Client: The target is a C-type lysozyme inhibitor domain-containing protein from Desulfuromonadales.

Target sequence: MKTWQIFAAVLLSATLSVGNAQADTRGVKRFACIEMRWLVPDGSETVSIEFVQRGESFARLTISPQERFRQFNFSTDAILAEGRMRLHLDKEQNKGILNLDSLSYRCYGPAEQAFSGPLMEFDLPVKP

Starting binder: DDFFDRFEPRSPRQRRVVERNRRRMRRLYRRYPRFYGLSYEERERLRNTPEYQRYMREKERIIDQFYEDLDALNQ

Structure prediction before any mutation:
Amino acid sequence: MKTWQIFAAVLLSATLSVGNAQADTRGVKRFACIEMRWLVPDGSETVSIEFVQRGESFARLTISPQERFRQFNFSTDAILAEGRMRLHLDKEQNKGILNLDSLSYRCYGPAEQAFSGPLMEFDLPVKP
Amino acid sequence: DDFFDRFEPRSPRQRRVVERNRRRMRRLYRRYPRFYGLSYEERERLRNTPEYQRYMREKERIIDQFYEDLDALNQ
């Protein structure tokens, strides 16, 4: 004999689209004493990049779909940071890719290092 | 340790684009072997020389071509 318990089926479903609340995309990558910090505000395709040494910003730049390349050559008394940055739009994946096409940097000493490669990705906003 | 080792292709088509341009970059390094992996001081000494400037322009052109090839996949 089967016993059936009838529970009130509460369709308290949050099947609603919870994807409406998105946060800014932030991150950091360290190159010796230099931190590159980035911000993409929620719903934006513009990336703000801040160059930081010991907690203090010494340079900033922005990059956007309208100006997808940035050459930079920043220095303080103690450091050099020089290179080219690119924002690539991958429409198949719906991603923006922030790329360092080149970076040459030096912190406090004679040794310089180099880097090239993608820094980060973010979701492109849905076009209104 | 180069640009193309850090890019993660998301499809077989992207992988082919990566491989093609990695070969272009390897040819560039073979043409200019003394410029691969330079320290800052070495680059400072070479920064204004025509040969180093040509190497840097060619390297940048390969990266430009790579992203143009990726853009073509969106078409």
């Amino acid at each position: 004999m089967k016993t059936w318990q009838i529970f009130a089926a509460v369709l308290l479903s949050a099947t609603l689209s919870v994807g409406n609340a998105q946060a800014d995309t932030r991150g950091v990558k360290r190159f010796a004493c230099i931190e590159m910090r980035w911000l993409v505000p929620d719903g934006s395709e513009t990336v703000s990049i801040e160059f930081v040494q010991r907690g203090e910003s010494f340079a900033r730049l922005t990059i956007s779909p309208q100006e997808r390349f940035r050459q930079f050559n920043f220095s303080t008394d103690a450091i050099l940071a020089e290179g080219r940055m690119r924002l690539h739009l991958d429409k198949e994946q719906n991603k923006g890719i922030l790329n360092l096409d080149s970076l040459s940097y030096r912190c406090y000493g004679p040794a310089e290092q180099a880097f090239s490669g993608p820094l980060m990705e973010f979701d492109l906003p849905v076009k209104p | 340790d180069d640009f193309f080792d850090r890019f993660e292709p998301r499809s077989p088509r992207q992988r082919r684009v990566v491989e093609r341009n990695r070969r272009r970059m390897r040819r560039l390094y073979r043409r200019y072997p003394r410029f691969y992996g330079l320290s800052y001081e070495e680059r400072e000494r070479l920064r204004n020389t025509p040969e180093y400037q040509r190497y840097m322009r060619e390297k940048e052109r390969i990266i430009d071509q790579f992203y143009e090839d990726l853009d073509a996949l969106n078409q």

Consultant: Every structure and binding effect we discuss is a computational prediction, with nothing measured.

Client: The first round is D64Y with D71F, both in the binder's third helix. The starting design has no reliable pose, so neither aspartate has known partners. Would the pair leave it binding any differently?

Consultant: Yes, more weakly, by prediction. Two aromatic rings replace two acids, but the binder still finds no settled position, so contacts can't explain the decline. The starting design remains the template.

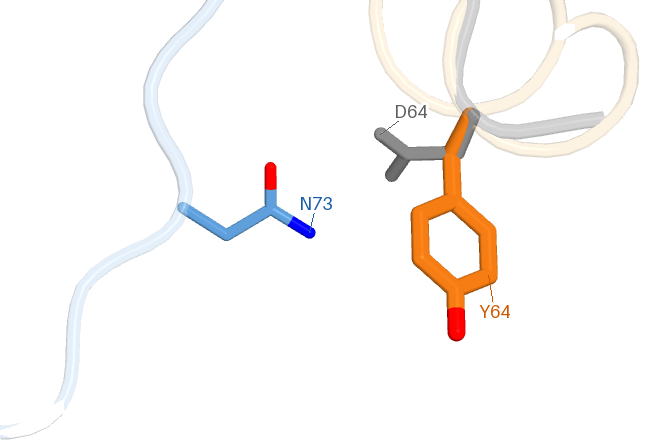
D64Y near target Asn73, with the old side chain overlaid in gray, the new one in orange and the target in blue. Here and below, any dashes link polar atoms that lie close in one sampled model; the text goes by what most predictions agree on, which may be fewer bonds.

Client: Next come S11T in a loop and E41D in the second helix, again with no known partners. Before I put them on the order sheet, do they hurt binding?

Consultant: No, they're predicted to help, and this becomes the template. A pose emerges in which Thr11 grazes the target's Glu92 and Gln93, while Asp41 makes no lasting contact. So little contact hardly explains the gain, and neither mutation can be singled out.

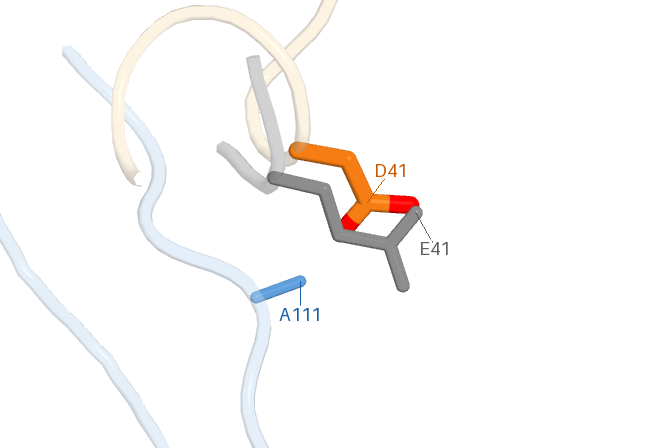
E41D near target Ala111, with the old binder overlaid on the new pose.

Client: Besides Thr11 at that fringe, the binder has Tyr67 in the third helix, resting on the target's Arg86, His88 and Asn99 and hydrogen-bonding to Asn99. Does the T11H and Y67D variant enhance binding?

Consultant: No, it sharply reduces predicted binding, and the pose is lost. Aspartate is probably too short to cover the strands as the ring does, though His11 may contribute. We keep the template.

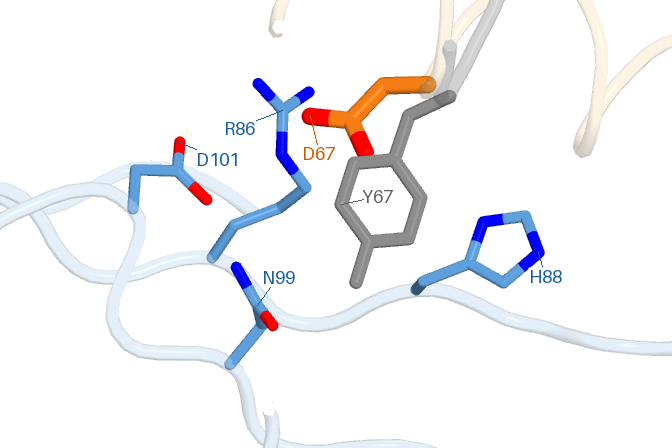
Y67D overlaid on the template's pose, with target Arg86, His88, Asn99 and Asp101.

Client: Binder Ser39 sits in a loop with no stable target contact. Would S39T strengthen the grip?

Consultant: Yes, it strengthens modelled binding and joins the template. Thr39 has no stable contact in this model either. Its branched side chain might steady the loop leading into the second helix, but that is a guess.

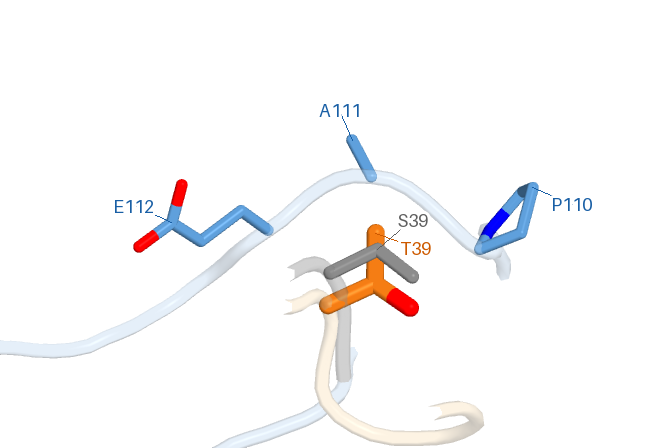
S39T near target Pro110, Ala111 and Glu112, with the old binder overlaid.

Client: Loop residue Phe7 just brushes target Pro118, and Glu60 in the third helix lies against target Arg84. Would F7W with E60Y change binding?

Consultant: Yes, it's predicted to be much stronger, and both are carried forward. Trp7 packs against Ile97 and Pro118 and hydrogen-bonds to Asn99. Tyr60 keeps Arg84 and adds packing and a hydrogen bond with Ser102. Meanwhile, binder Phe3 settles onto Leu100 and Asp101, and Tyr67 moves its hydrogen bond from Asn99 to Asp101. Both new rings offer a broad surface plus a polar group, which plausibly suits these partly polar strands, though I can't divide the credit.

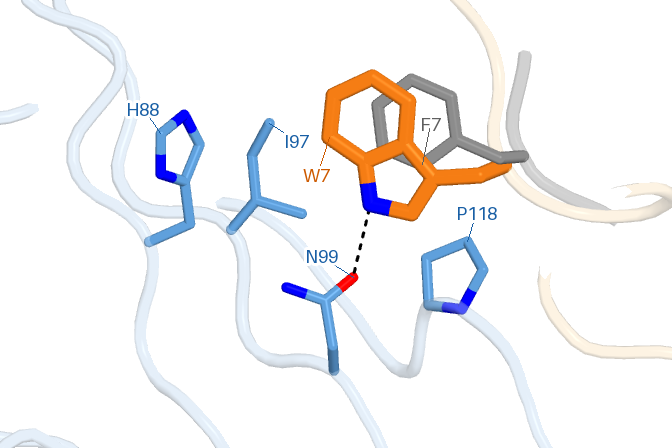
F7W with target His88, Ile97, Asn99 and Pro118.

Client: Tyr40, in the binder's second helix, covers target Leu80, Ser104, Tyr105 and Arg106. Leu70, in the third, leans on His88. Before I order Y40H with L70V, do they hurt?

Consultant: Yes, predicted binding suffers badly, so the template stands. The pose shifts. His40 retains only Leu80 and gains a backbone hydrogen bond to Glu112, while Val70 loses touch. Despite new hydrogen bonds elsewhere, Phe3 leaves Leu100 and Asp101, and Trp7 leaves Ile97. The smaller side chains probably fill their sites less well.

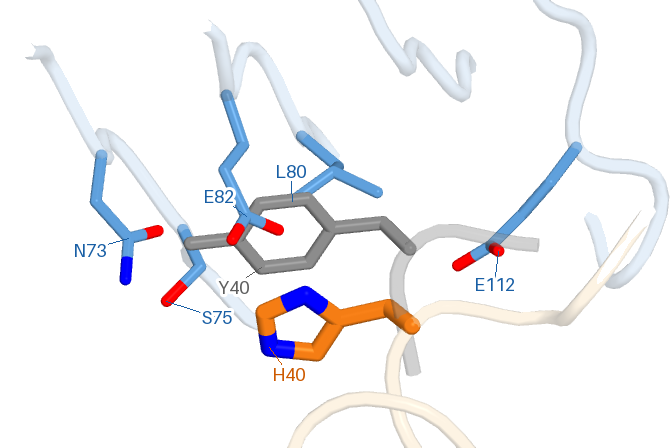
Y40H with target Asn73, Ser75, Leu80, Glu82 and Glu112, with the old binder overlaid.

Client: In the binder's opening loop, Phe3 contacts target Asn99, Leu100, Asp101, Ser116 and Gly117, with a backbone hydrogen bond to Ser116. Arg10 lies on Gln93 and forms a salt bridge with Glu121. Does F3S with R10Y enhance binding?

Consultant: No, computed binding falls steeply, with no dependable pose, and we drop both. Serine gives up the ring's packing surface and tyrosine gives up the positive charge. Either could be responsible.

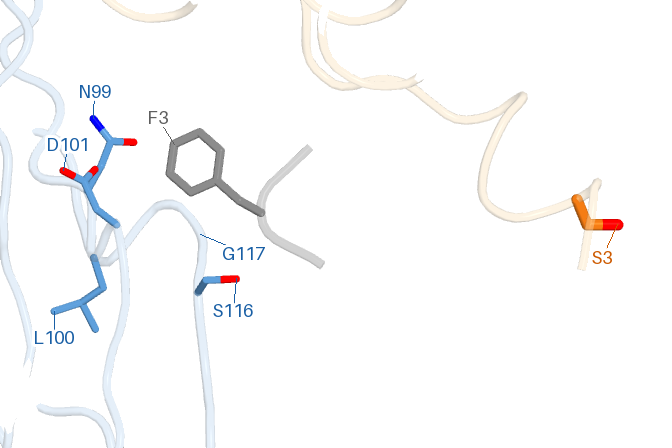
F3S overlaid on the template's pose, with target Asn99, Leu100, Asp101, Ser116 and Gly117.

Client: Asn21 in the binder's first helix and Arg34 in a loop have no persistent target contacts. Would N21Q with R34E strengthen the grip?

Consultant: Yes, predicted binding strengthens, giving a new template. Neither replacement holds on to the target, so contacts don't account for it. Glutamine generally suits helices better than asparagine, and Glu34 offsets an arginine-rich stretch, so the benefit may lie within the binder.

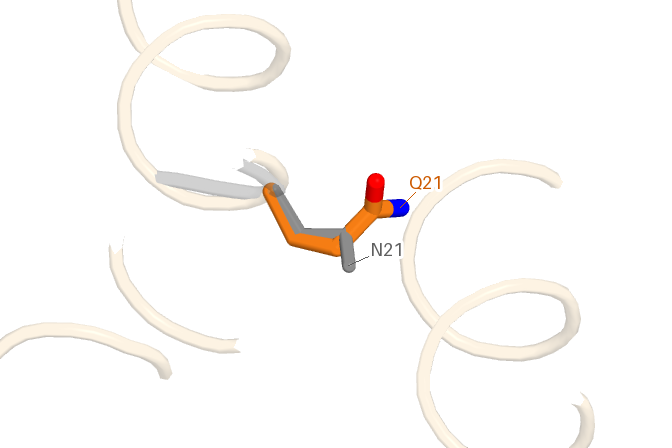
N21Q, with no target residue close enough to draw.

Client: Asp2, in the opening loop, skims target Ser116. Tyr67 now spans Arg86, His88, Asn99 and Asp101, hydrogen-bonding to the last. Would D2E with Y67M make a difference?

Consultant: Yes, modelled binding is far weaker and no clear pose survives, so neither stays. Methionine has neither a flat ring nor a hydroxyl. That makes it the likelier cause, although D2E isn't cleared.

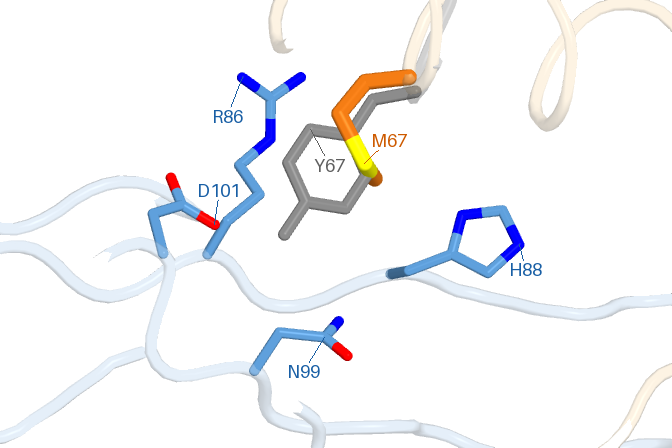
Y67M overlaid on the template's pose, with target Arg86, His88, Asn99 and Asp101.

Client: Take Phe3 again, between the target's Asn99 and Ser116 segments, and Leu70 on His88. Before F3H with L70V goes on the order sheet, does it hurt?

Consultant: Yes, binding is expected to suffer greatly, and the pose becomes uncertain. Histidine is smaller and more polar than phenylalanine, and may pack poorly there. But L70V is present too, so I can't blame His3 alone. The template is unchanged.

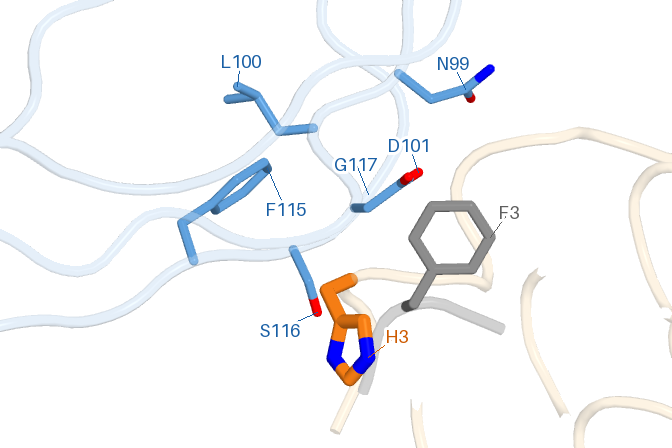
F3H overlaid on the template's pose, with target Asn99 to Asp101 and Phe115 to Gly117.

Client: Binder Arg10 has its contact with Gln93 and its salt bridge to Glu121. Does R10N alone enhance binding?

Consultant: No, it greatly reduces predicted binding and leaves no trustworthy pose, so Arg10 stays. Asparagine is short and neutral. Like the earlier tyrosine, it cannot form the salt bridge, which suggests this position needs a positive charge on a long side chain.

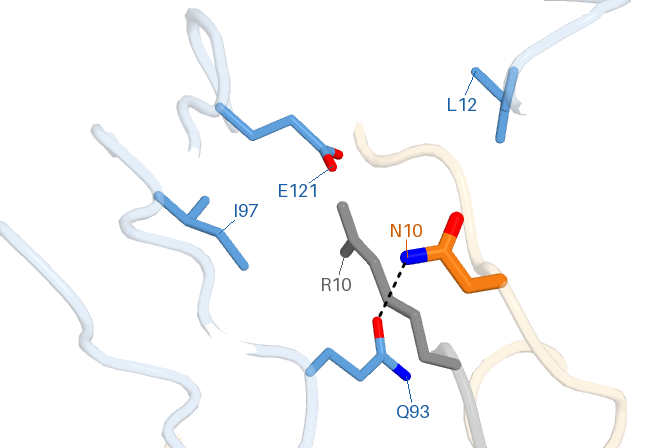
R10N with target Leu12, Gln93, Ile97 and Glu121.

Client: In the current template, Asp41 forms a salt bridge with target Arg106, and Tyr60 sits on Arg84 and Ser102, hydrogen-bonding to the serine. Would D41E with Y60F strengthen the grip?

Consultant: No, the predicted grip weakens drastically and the pose dissolves. We keep neither. Both changes look conservative, but phenylalanine lacks the hydroxyl for Ser102, and glutamate's extra carbon may misplace its charge.

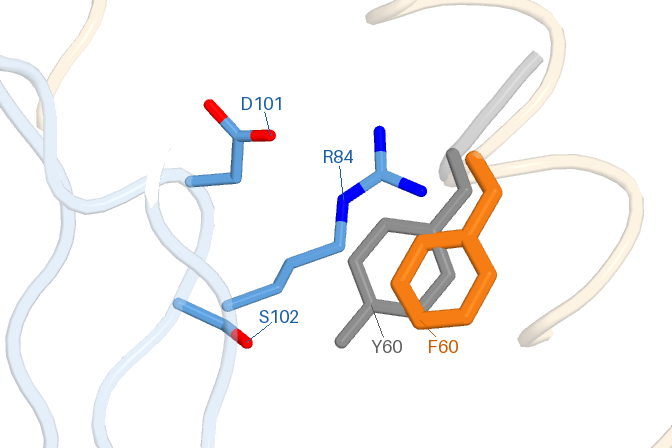
Y60F overlaid on the template's pose, with target Arg84, Asp101 and Ser102.

Client: Gln14, in the binder's first helix, hydrogen-bonds to target Asp90, as Tyr60 does to Ser102. Would Q14L with Y60F alter binding?

Consultant: Yes, it's computed to be much weaker, again without a reliable pose, and the template stays. Neither new side chain can hydrogen-bond. Two declines involving Y60F point toward the hydroxyl, but each includes another mutation.

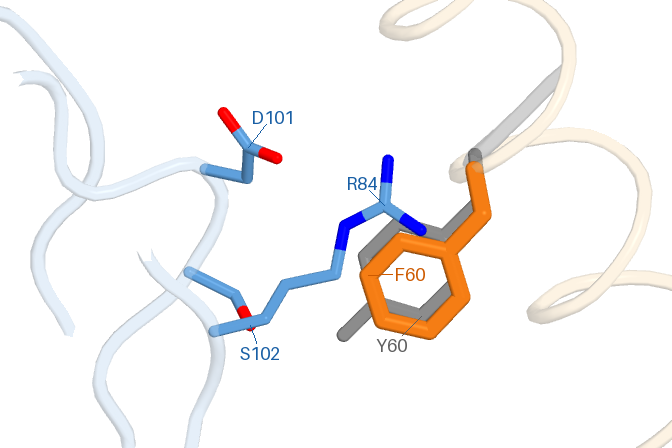
Y60F, here paired with Q14L, overlaid on the template's pose with target Arg84, Asp101 and Ser102.

Client: Phe3 lies along target Leu100 and Gly117, while Trp7 covers Ile97 and Pro118 and bonds to Asn99. Before I order F3Y with W7H, do they hurt?

Consultant: Yes, predicted binding suffers severely, with no settled pose, so both are left out. Histidine probably can't match tryptophan's reach, and an added hydroxyl may crowd position 3. Their effects can't be separated.

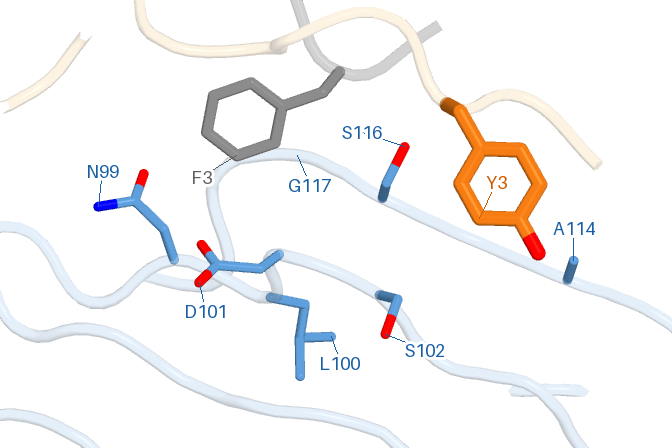
F3Y overlaid on the template's pose, with target Asn99 to Ser102, Ala114, Ser116 and Gly117.

Client: Leu70's only partner is target His88. Does L70V by itself enhance binding?

Consultant: No, it reduces modelled binding by a wide margin, and we retain leucine. Val70 no longer holds His88, Trp7 loses Ile97 and Asn99, and Gln14 loses Asp90. New contacts, including Arg10 with Asp90 and binder Asn74 with Glu92, don't compensate. Leucine's length seems to keep the wider interface aligned. This mutation could therefore explain much of the decline in both earlier pairs containing it.

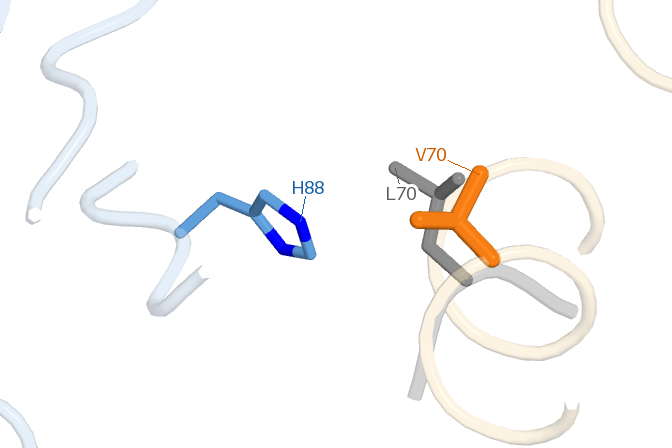
L70V beside target His88.

Client: Asp64, in the third helix, forms a salt bridge with target Arg84 but sits near the like charge of Asp101. Would D64N strengthen the grip?

Consultant: No, it's predicted to weaken it greatly, so Asp64 stays. Asn64 merely grazes Arg86. Since the two side chains have nearly the same shape, I infer that attraction to Arg84 outweighs repulsion from Asp101.

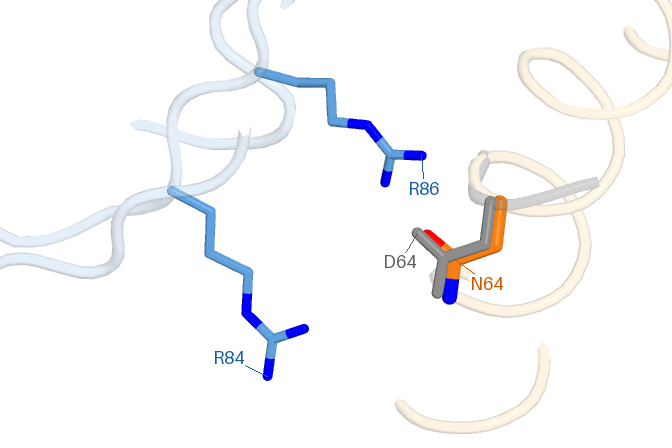
D64N with target Arg84 and Arg86.

Client: Back to Tyr60, on the target's Arg84 and Ser102. Would Y60H alone leave binding any different?

Consultant: Yes, predicted binding is weaker, though the drop is less severe, and tyrosine stays. His60 packs against Arg84 and hydrogen-bonds to it, but loses Ser102. Together with the phenylalanine variants, that suggests the site prefers a ring whose polar tip reaches the serine.

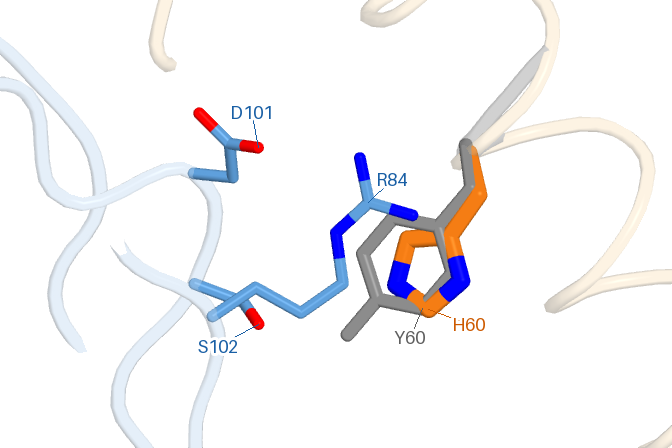
Y60H with target Arg84, Asp101 and Ser102.

Client: Tyr67 lies across target Arg86, His88, Asn99 and Asp101, bonding to Asp101. Before I order Y67E, does it hurt?

Consultant: Yes, expected binding suffers heavily and no credible pose remains, so we keep the template. Glutamate might pair with Arg86, but it removes the ring and brings negative charge near Asp101. As with aspartate and methionine, the missing ring and hydroxyl are the likely explanation.

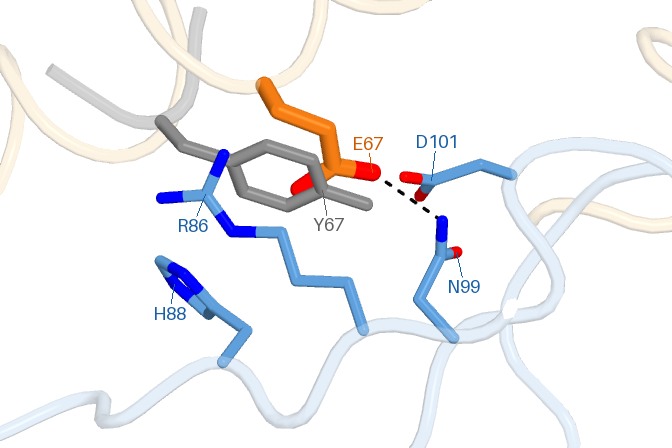
Y67E overlaid on the template's pose, with target Arg86, His88, Asn99 and Asp101.

Client: Which design comes out best overall?

Consultant: The template from round eight, carrying F7W, S11T, N21Q, R34E, S39T, E41D and E60Y. It has a confidently modelled interface and far better predicted binding than the start.

Final binder: DDFFDRWEPRTPRQRRVVERQRRRMRRLYRRYPEFYGLTYDERERLRNTPEYQRYMREKYRIIDQFYEDLDALNQ

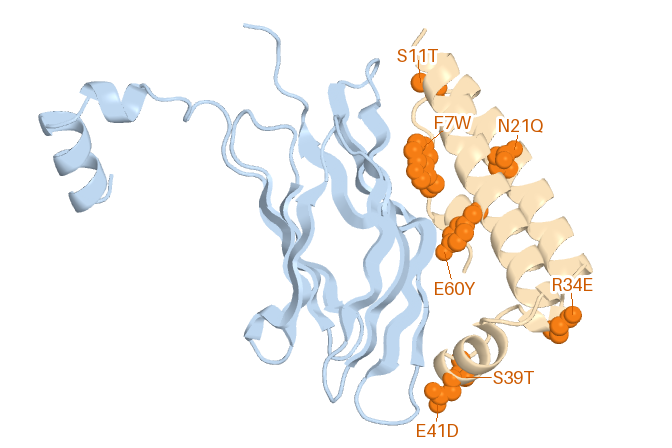
The final complex, with the target pale blue, the binder pale orange and the changed side chains as orange spheres.

Client: What does this target want from a binder?

Consultant: The predictions favor aromatic rings across its strands, supported by well-placed charges. Single mutations give the clearest evidence: binder Tyr67 over target Arg86, His88, Asn99 and Asp101, Tyr60 reaching Ser102, Leu70 against His88, positive Arg10 at Glu121 and negative Asp64 at Arg84.

Paired mutations also support Phe3 by Leu100 and Gly117, Trp7 on Ile97 and Pro118, Tyr40 over Leu80 and Tyr105, Gln14 bonding to Asp90, and Asp41 pairing with Arg106. The final model adds binder Arg6 on Phe115 and Gly117, Thr39 on Glu112, Arg43 at Ser104, Arg47 at Glu82 and Ile63 on Asp101, though the importance of those contacts is untested.

The predictions argue against shrinking the packing residues, removing hydrogen-bonding groups or neutralizing salt bridges, even when the substitution looks conservative.